Researcher: What is the target, and where does the nanobody sit on it?

Modeller: It is an anti-sigma factor antagonist from a PVC group bacterium, possibly a single domain of it. The site is mostly helical, a hydrophobic patch bordered by charged side chains. Structures and outcomes alike are computed here, with no lab measurement behind them.

Researcher: The target sequence is MKIEVRNESGVAIIKPDGRMDFNALSEFTGALNRSIQEGANKILIDFSSLEYMSSAGIRALMEGMKRLEPRHGVMAFCDLHPQIKELFEVVQLNKIFPIYSSEFEALDALMS

The starting nanobody is EVQLVESGGGLVQAGGSLRLSCVASGILLKYHLVAWYRQPPGNERDWVATIFLSRIGYADSVKGRFTVSRDNAKNTLYLQMNSLEPEDTATYYCWDLFEDIWGQGTLVTVSS

The predicted pose of the binder on its target:
């Protein structure tokens, strides 16, 4: 799995590409933690190239959000494939986190 | 060793109120993603509400009538149910995402 990390207008964008198996989850968690440690307060996870994620991936996202909360940071998600969307719906994360249909919509919302 | 125990269910007339409790042991609820679900007689389990850190989400059917709160000192999650309707009749469960553990449920019956 490849992970692209970039910054656009104060938003750290993390884009995993492939499948989030056990080793890939560790790499993703490392990238997420590094962005937070470097001071990112607005984090966007772009799922457009992620084909699979387990419930352990949800835990990793929530641990990241726990680190952002003391700094009043924001975590948002975009471009969920149907499998990932179903996983989010089982736990109804769409009711407690901002989820967008595209990276463009997400960035527009995070900058406003 | 992780346990969730619901209580507070009972028979109540339409328009009435009831408060459910979910007492946890083996985990600290303040650090977990926890949800209320309900299962109406003869139907599938439906999501009611989710709490994670300071974030709370509600199903549209209960929004404005139900309120979730957490007492961290008692490690207890509450569901305050107001303006109850016969359609709210169900067994109510609390569920922890991280441990994937359900409580045994508490029955709420709303009579007309």
């Amino acid at each position: 799995m490849k992970i692209e990390v970039r910054n656009e207008s104060g938003v750290a964008i993390i884009k995993p590409d492939g499948r989030m198996d056990f080793n890939a989850l560790s790499e993703f968690t490392g990238a997420l933690n590094r962005s937070i440690q470097e001071g990112a307060n607005k984090i966007l996870i772009d799922f457009s190239s992620l084909e699979y994620m387990s419930s352990a991936g949800i835990r990793a996202l929530m641990e990241g959000m726990k680190r952002l909360e003391p700094r009043h940071g924001v975590m948002a998600f975009c471009d969920l494939h149907p499998q990932i969307k179903e996983l989010f719906e089982v736990v109804q994360l769409n009711k407690i986190f901002p989820i967008y249909s595209s990276e463009f919509e997400a960035l527009d919302a995070l900058m406003s | 060793e992780v346990q969730l125990v619901e209580s507070g269910g009972g028979l109540v007339q339409a328009g009435g109120s009831l408060r459910l409790s979910c007492v946890a042991s083996g985990i600290l609820l303040k650090y977990h993603l926890v949800a209320w679900y309900r299962q109406p007689p003869g139907n599938e389990r439906d999501w009611v509400a989710t709490i994670f850190l300071s974030r709370i989400g509600y199903a549209d059917s209960v929004k404005g009538r139900f309120t979730v709160s957490r007492d961290n000192a008692k490690n207890t999650l509450y569901l305050q149910m107001n303006s109850l309707e016969p359609e709210d009749t169900a067994t109510y469960y609390c569920w922890d995402l991280f441990e994937d553990i359900w409580g045994q449920g508490t029955l709420v019956t709303v009579s007309s």

Numbering runs sequentially along each chain, with no antibody scheme. What touches what?

Modeller: The binder's CDR2 covers target Met62, Met65, Ile96 and Phe97 and reaches Lys66 and Glu69. CDR1 also meets target Lys66, while CDR3 lies against Arg59, Met62 and Val91. In the framework, Tyr37 hydrogen-bonds to the backbone of target Val90, Trp47 rests against target Gln92 and Lys95, and Asp60 forms a salt bridge with that lysine.

Researcher: What does F98W in CDR3 do?

Modeller: It scores about level with the parent sequence, which stays. Like Phe98, tryptophan lies against target Arg59 and Met62, and it trades a backbone hydrogen bond to Arg59 for a hydrogen bond to Glu63. Binder Asp60 loses its salt bridge and Leu97 its contact with target Val91, so gains and losses may cancel.

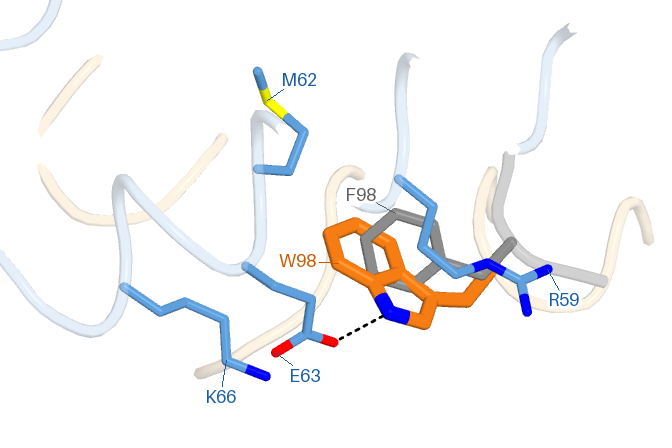
F98W near target Arg59, Met62 and Glu63, with the old side chain gray, the new one orange and target residues blue. These views use one predicted model apiece and draw its polar contacts as dashes; the discussion ignores those that don't recur across predictions.

Researcher: And L53Y+R55V+L97W?

Modeller: That design comes out far behind in the prediction. In the parent sequence, CDR2's Leu53 touches target Lys66 and Glu69, Arg55 lies along target Met65, Ile96 and Phe97, and CDR3's Leu97 meets target Val91. The variant has no reliable placement, so no single mutation can be blamed.

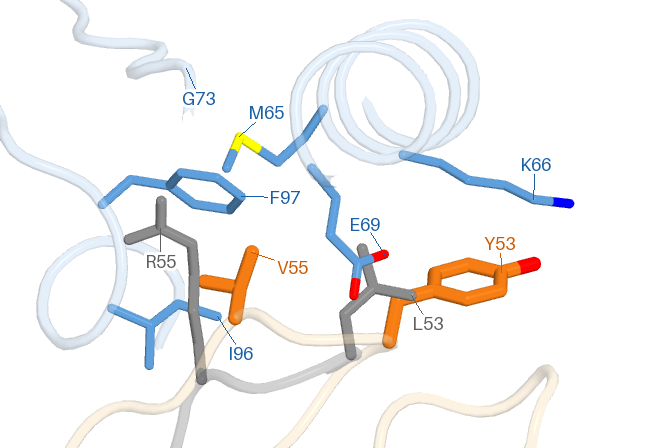
R55V and L53Y beside target Met65, Lys66, Glu69, Ile96 and Phe97.

Researcher: How about L53N+Y58L+F98I?

Modeller: It scores below the parent sequence. Binder Tyr58 in CDR2 only grazes target Lys95, but Leu53 and Phe98 both supply nonpolar contact, which a polar asparagine and a smaller isoleucine might not replace. That is a guess, since the predicted binding mode is uncertain.

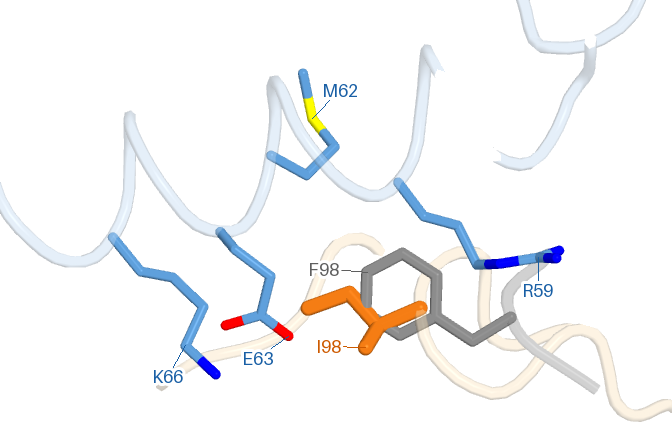
F98I near target Arg59, Met62, Glu63 and Lys66.

Researcher: What about L53I alone?

Modeller: It is predicted to be tolerated, without displacing the parent sequence. Isoleucine is as large and nonpolar as leucine, and it leans on the same target residues, Lys66 and Glu69.

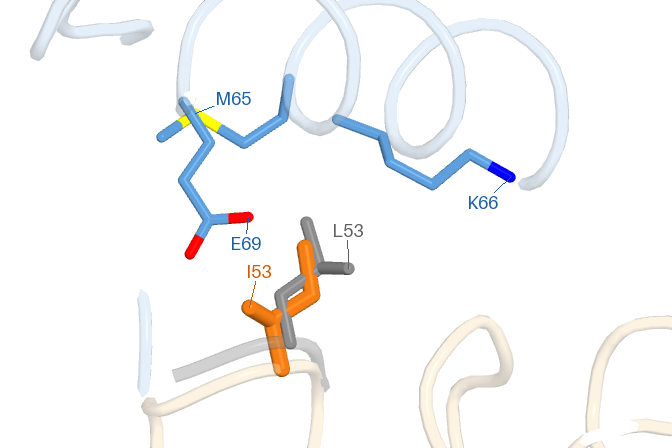
L53I beside target Met65, Lys66 and Glu69.

Researcher: What happens with Y31T in CDR1?

Modeller: This design comes out ahead in the prediction and becomes the parent sequence. Tyr31 rests against target Lys66, which threonine scarcely reaches. Binder Leu97 moves from target Val91 to Arg59 and Met62, and Phe98 gains Glu63. Binder Leu53 loses target Lys66, and Ser54 its hydrogen bond to Glu69. Removing the ring may let the nanobody settle differently.

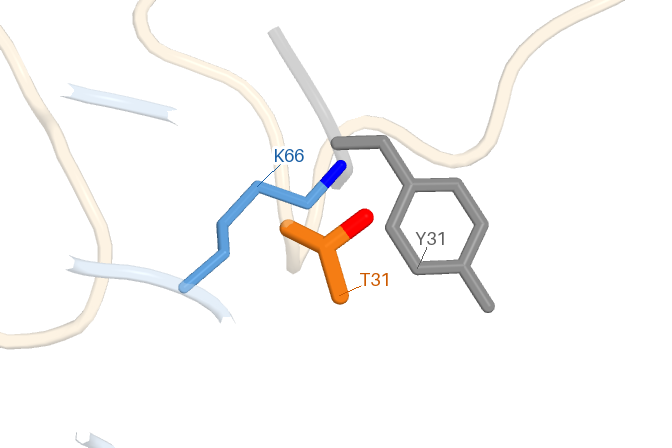
Y31T next to target Lys66.

Researcher: And F52V in CDR2?

Modeller: The result is expected to be a stronger binder, and it is carried forward. Phe52 touches target Met62, Met65 and Phe97, while valine swaps Met65 for Ile96. Binder Leu33 shifts from target Met62 to Val91 and Leu93, and Thr50 gains Ile96, although Leu97 gives up Arg59 and Met62. The smaller side chain plausibly lets its neighbours reach the hydrophobic patch.

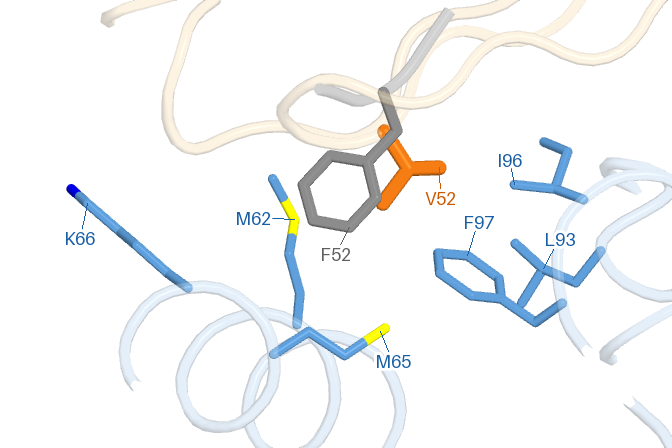
F52V among target Met62, Met65, Leu93, Ile96 and Phe97.

Researcher: How does T50I+L53V+S54G fare, all in CDR2?

Modeller: It scores below the parent sequence. Isoleucine lacks the hydroxyl of Thr50, and the hydrogen bond to the target's Val91 backbone goes, along with the Ile96 contact. Val53 falls short of target Glu69, and Gly54 drops the hydrogen bond to it that Ser54 makes in the current parent sequence. Contacts also shift elsewhere, but the missing polar bonds are a plausible cause.

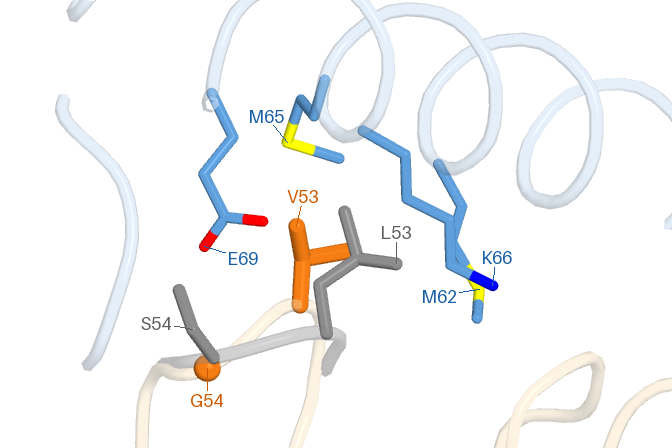
L53V and S54G near target Met62, Met65, Lys66 and Glu69.

Researcher: What does F98L do?

Modeller: It is predicted to be severely damaging. Phe98 now spans target Ile58, Arg59 and Met62, whereas leucine reaches only Ser55 and Arg59. Being hydrophobic seems insufficient here, and a broad ring is probably needed to cover Ile58 and Met62.

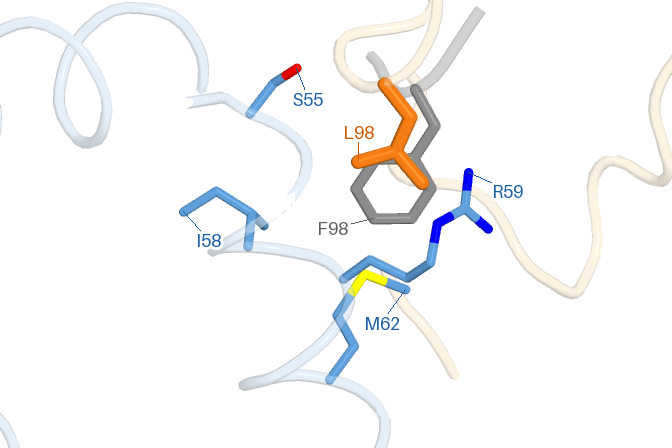
F98L with target Ser55, Ile58, Arg59 and Met62.

Researcher: And H32V+L53K+F98Q?

Modeller: That design is expected to be a much weaker binder. His32 in CDR1 only skims target Arg59 and Met62. The other mutations put a positive charge where Leu53 meets target Lys66 and two methionines, and a polar amide in place of the Phe98 ring. Either could hurt, but there is no dependable structure to check.

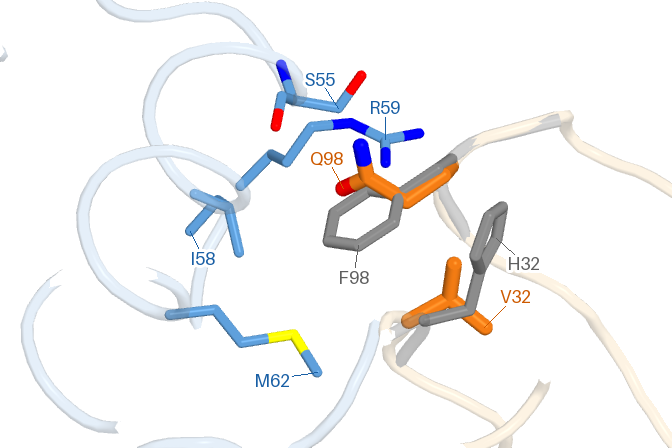
F98Q and H32V, laid onto the earlier design's pose, near target Ile58, Arg59 and Met62.

Researcher: What about Y58E?

Modeller: The prediction is essentially unchanged, and the parent sequence stays. Glutamate could in principle pair with target Lys95, but it barely reaches it, just like tyrosine. Target Met62 exchanges a contact with binder Leu53 for one with Leu33.

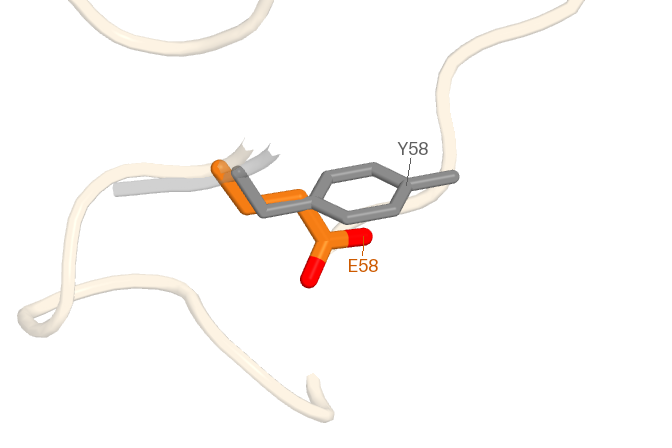
Y58E, with no target residue close enough to be drawn.

Researcher: How does L53I+S54T+L97F compare?

Modeller: It scores about the same and is not kept. Phe97 in the binder retains leucine's contacts with target Ser55, Ile58 and Val91 and adds Leu87 and Val90. Thr54 preserves the hydrogen bond to target Glu69. However, Ile53 loses target Met65 and Glu69, and the Asp60 salt bridge goes, which may offset the added coverage.

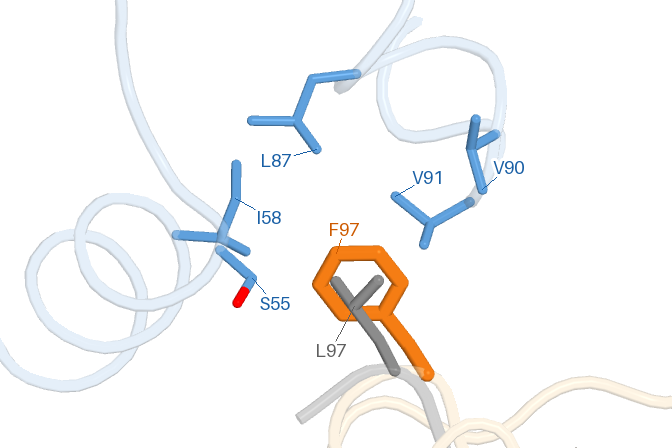
L97F among target Ser55, Ile58, Leu87, Val90 and Val91.

Researcher: And F98Q by itself?

Modeller: It falls far behind in the prediction. Glutamine keeps target Arg59 but loses Ile58 and Met62, and binder Arg55 loses its hydrogen bond to the target's Ile96 backbone. Leucine loses the same two side-chain contacts while tryptophan is tolerated, which points to a need for a large aromatic residue.

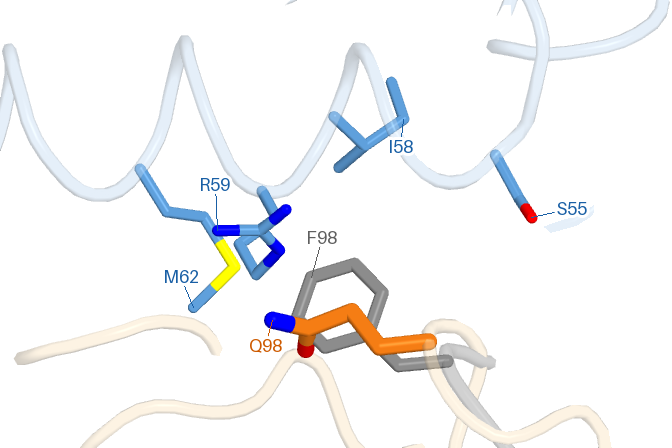
F98Q beside target Ser55, Ile58, Arg59 and Met62.

Researcher: What is the effect of L97V?

Modeller: The design is expected to be a weaker binder. Binder Leu97 stretches across target Ser55, Ile58 and Val91, while valine holds only Val91. It is apparently too short to bridge them.

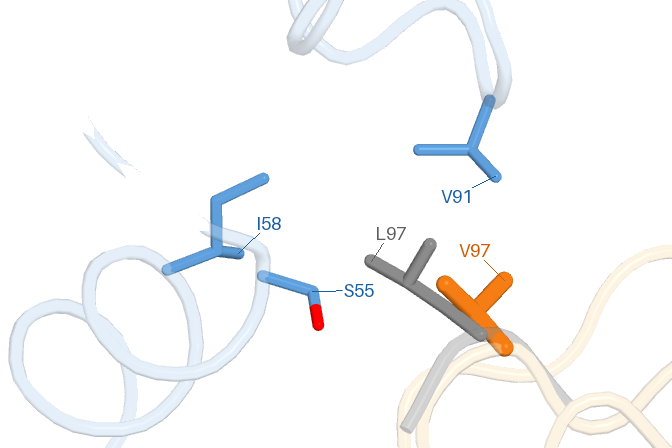
L97V near target Ser55, Ile58 and Val91.

Researcher: And L53F?

Modeller: That mutation is predicted to be damaging. The ring keeps target Met62 and Lys66 but loses Met65 and Glu69. Ile53 loses the same pair in a design that holds level, so contacts alone do not explain it. A rigid ring may simply fit this helix less well.

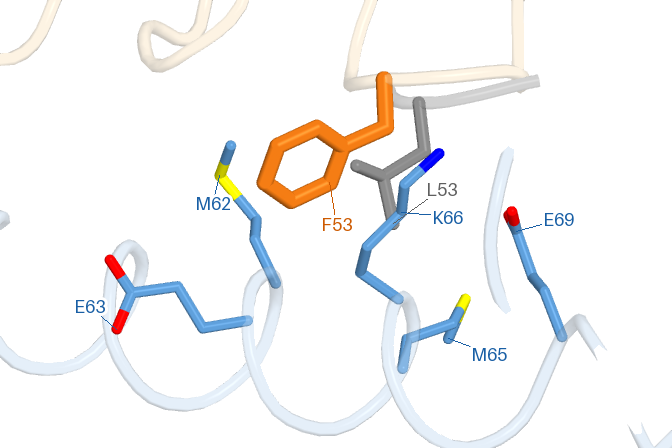
L53F against target Met62, Met65, Lys66 and Glu69.

Researcher: What about L33I+Y58N+L97V?

Modeller: It scores far below the parent sequence. Ile33 touches target Met62 instead of Val91 and Leu93, Asn58 makes no lasting contact, and Val97 again reaches only Val91. Binder Tyr37 and Thr50 lose their hydrogen bonds to the target backbone, and Asp60 its salt bridge. The drop exceeds that of L97V alone, so one or both of the other mutations probably contribute.

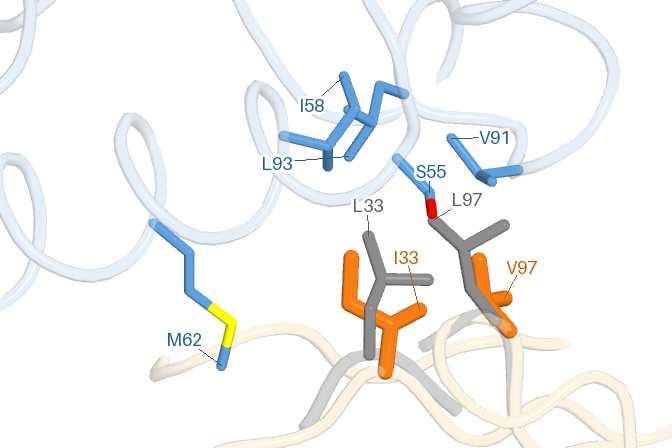
L33I and L97V near target Ser55, Ile58, Met62, Val91 and Leu93.

Researcher: How does H32W+S54N+Y58D do?

Modeller: It is predicted to be very damaging. Binder positions 32 and 58 remain at the fringe of the interface, and Asn54 loses serine's hydrogen bond to target Glu69. Y31T improves the prediction despite losing that bond, so the contacts do not account for so large a drop.

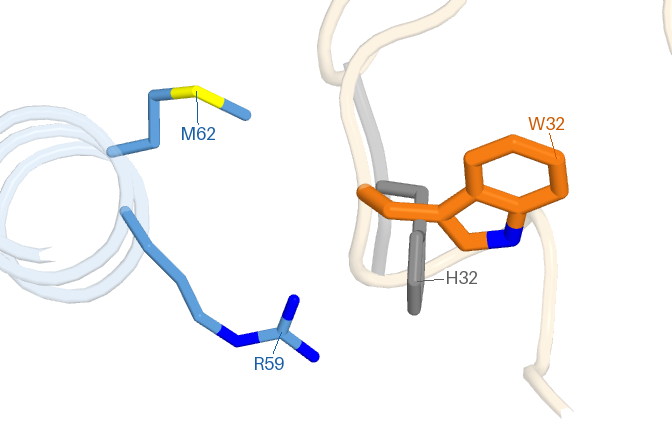
H32W near target Arg59 and Met62.

Researcher: And R55L+Y58Q+W95F?

Modeller: It comes out ahead in the prediction and becomes the parent sequence. Leu55 gives up arginine's hydrogen bond to the target's Ile96 backbone but still lies against Ile96 and Phe97, a nonpolar surface that should suit it. Gln58 has no steady contact. In CDR3, Phe95 covers target Val90 and Val91 as tryptophan does. Binder Ala35 gains target Val91 and Leu97 gains Val90, suggesting a closer fit, although the Asp60 salt bridge is lost. The credit cannot be divided among the mutations.

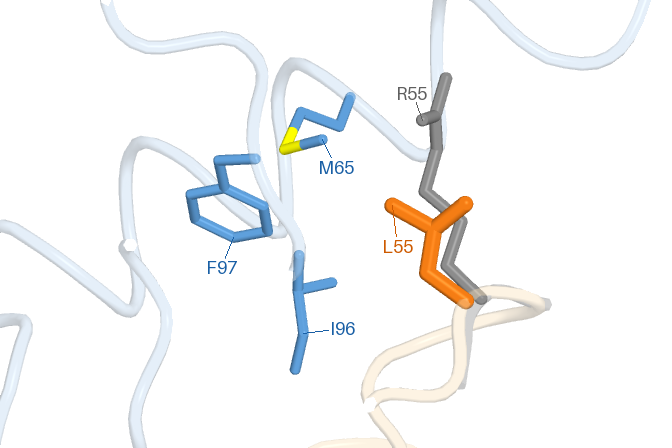
R55L beside target Met65, Ile96 and Phe97.

Researcher: What does V52P+L53M+L55E do?

Modeller: The design scores far below the parent sequence. Val52 and Leu55 both cover target Ile96 and Phe97, and Leu53 lies along Met62, Met65 and Lys66. Proline may distort CDR2, and glutamate would bring a charge to a hydrophobic surface, but these are inferences, as no convincing binding mode emerges.

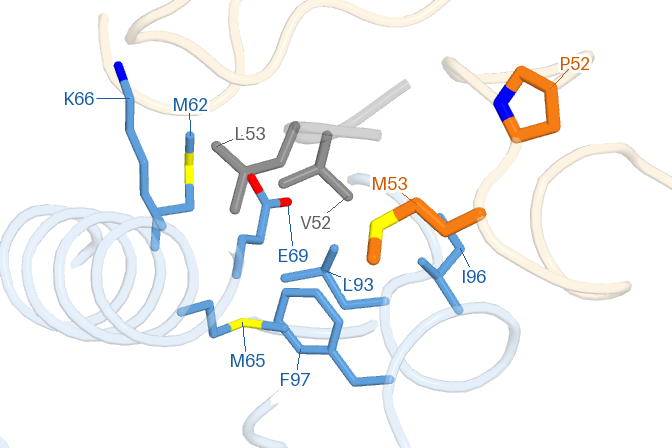
L53M and V52P, laid onto the earlier design's pose, near target Met62, Met65, Lys66, Ile96 and Phe97.

Researcher: Which design is best overall?

Modeller: The one carrying Y31T+F52V+R55L+Y58Q+W95F. It is expected to be a much stronger binder than the start, and its interface is predicted with confidence. Its sequence is EVQLVESGGGLVQAGGSLRLSCVASGILLKTHLVAWYRQPPGNERDWVATIVLSLIGQADSVKGRFTVSRDNAKNTLYLQMNSLEPEDTATYYCFDLFEDIWGQGTLVTVSS

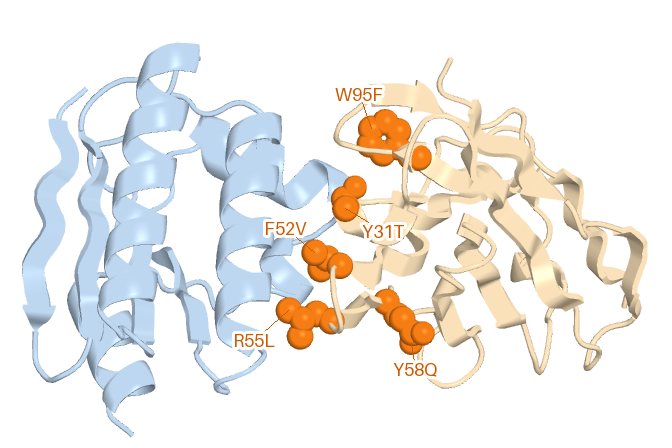
The whole final complex, with the target pale blue, the binder pale orange and side chains that differ from the start as orange spheres.

Researcher: So what does this target want from a binder?

Modeller: The predictions favor close nonpolar coverage of target Ile58, Met62, Val90, Val91, Leu93, Ile96 and Phe97. On the binder, that means a large aromatic at 98, at least leucine's reach at 97, and leucine or isoleucine at 53. Thr31 and Val52 are favored over the starting rings. Leu33, Leu55 and Phe95 complete the hydrophobic surface, though none is tested alone.

Around that surface, the best design keeps hydroxyls at binder positions 37, 50 and 54, hydrogen-bonded to the target's Val90 and Val91 backbone and to Glu69. Binder position 58 and the Asp60 salt bridge appear to matter less. The predictions argue against a smaller or polar side chain at 98, a shorter one at 97 and phenylalanine at 53, and more tentatively against charge or proline where CDR2 meets the hydrophobic patch.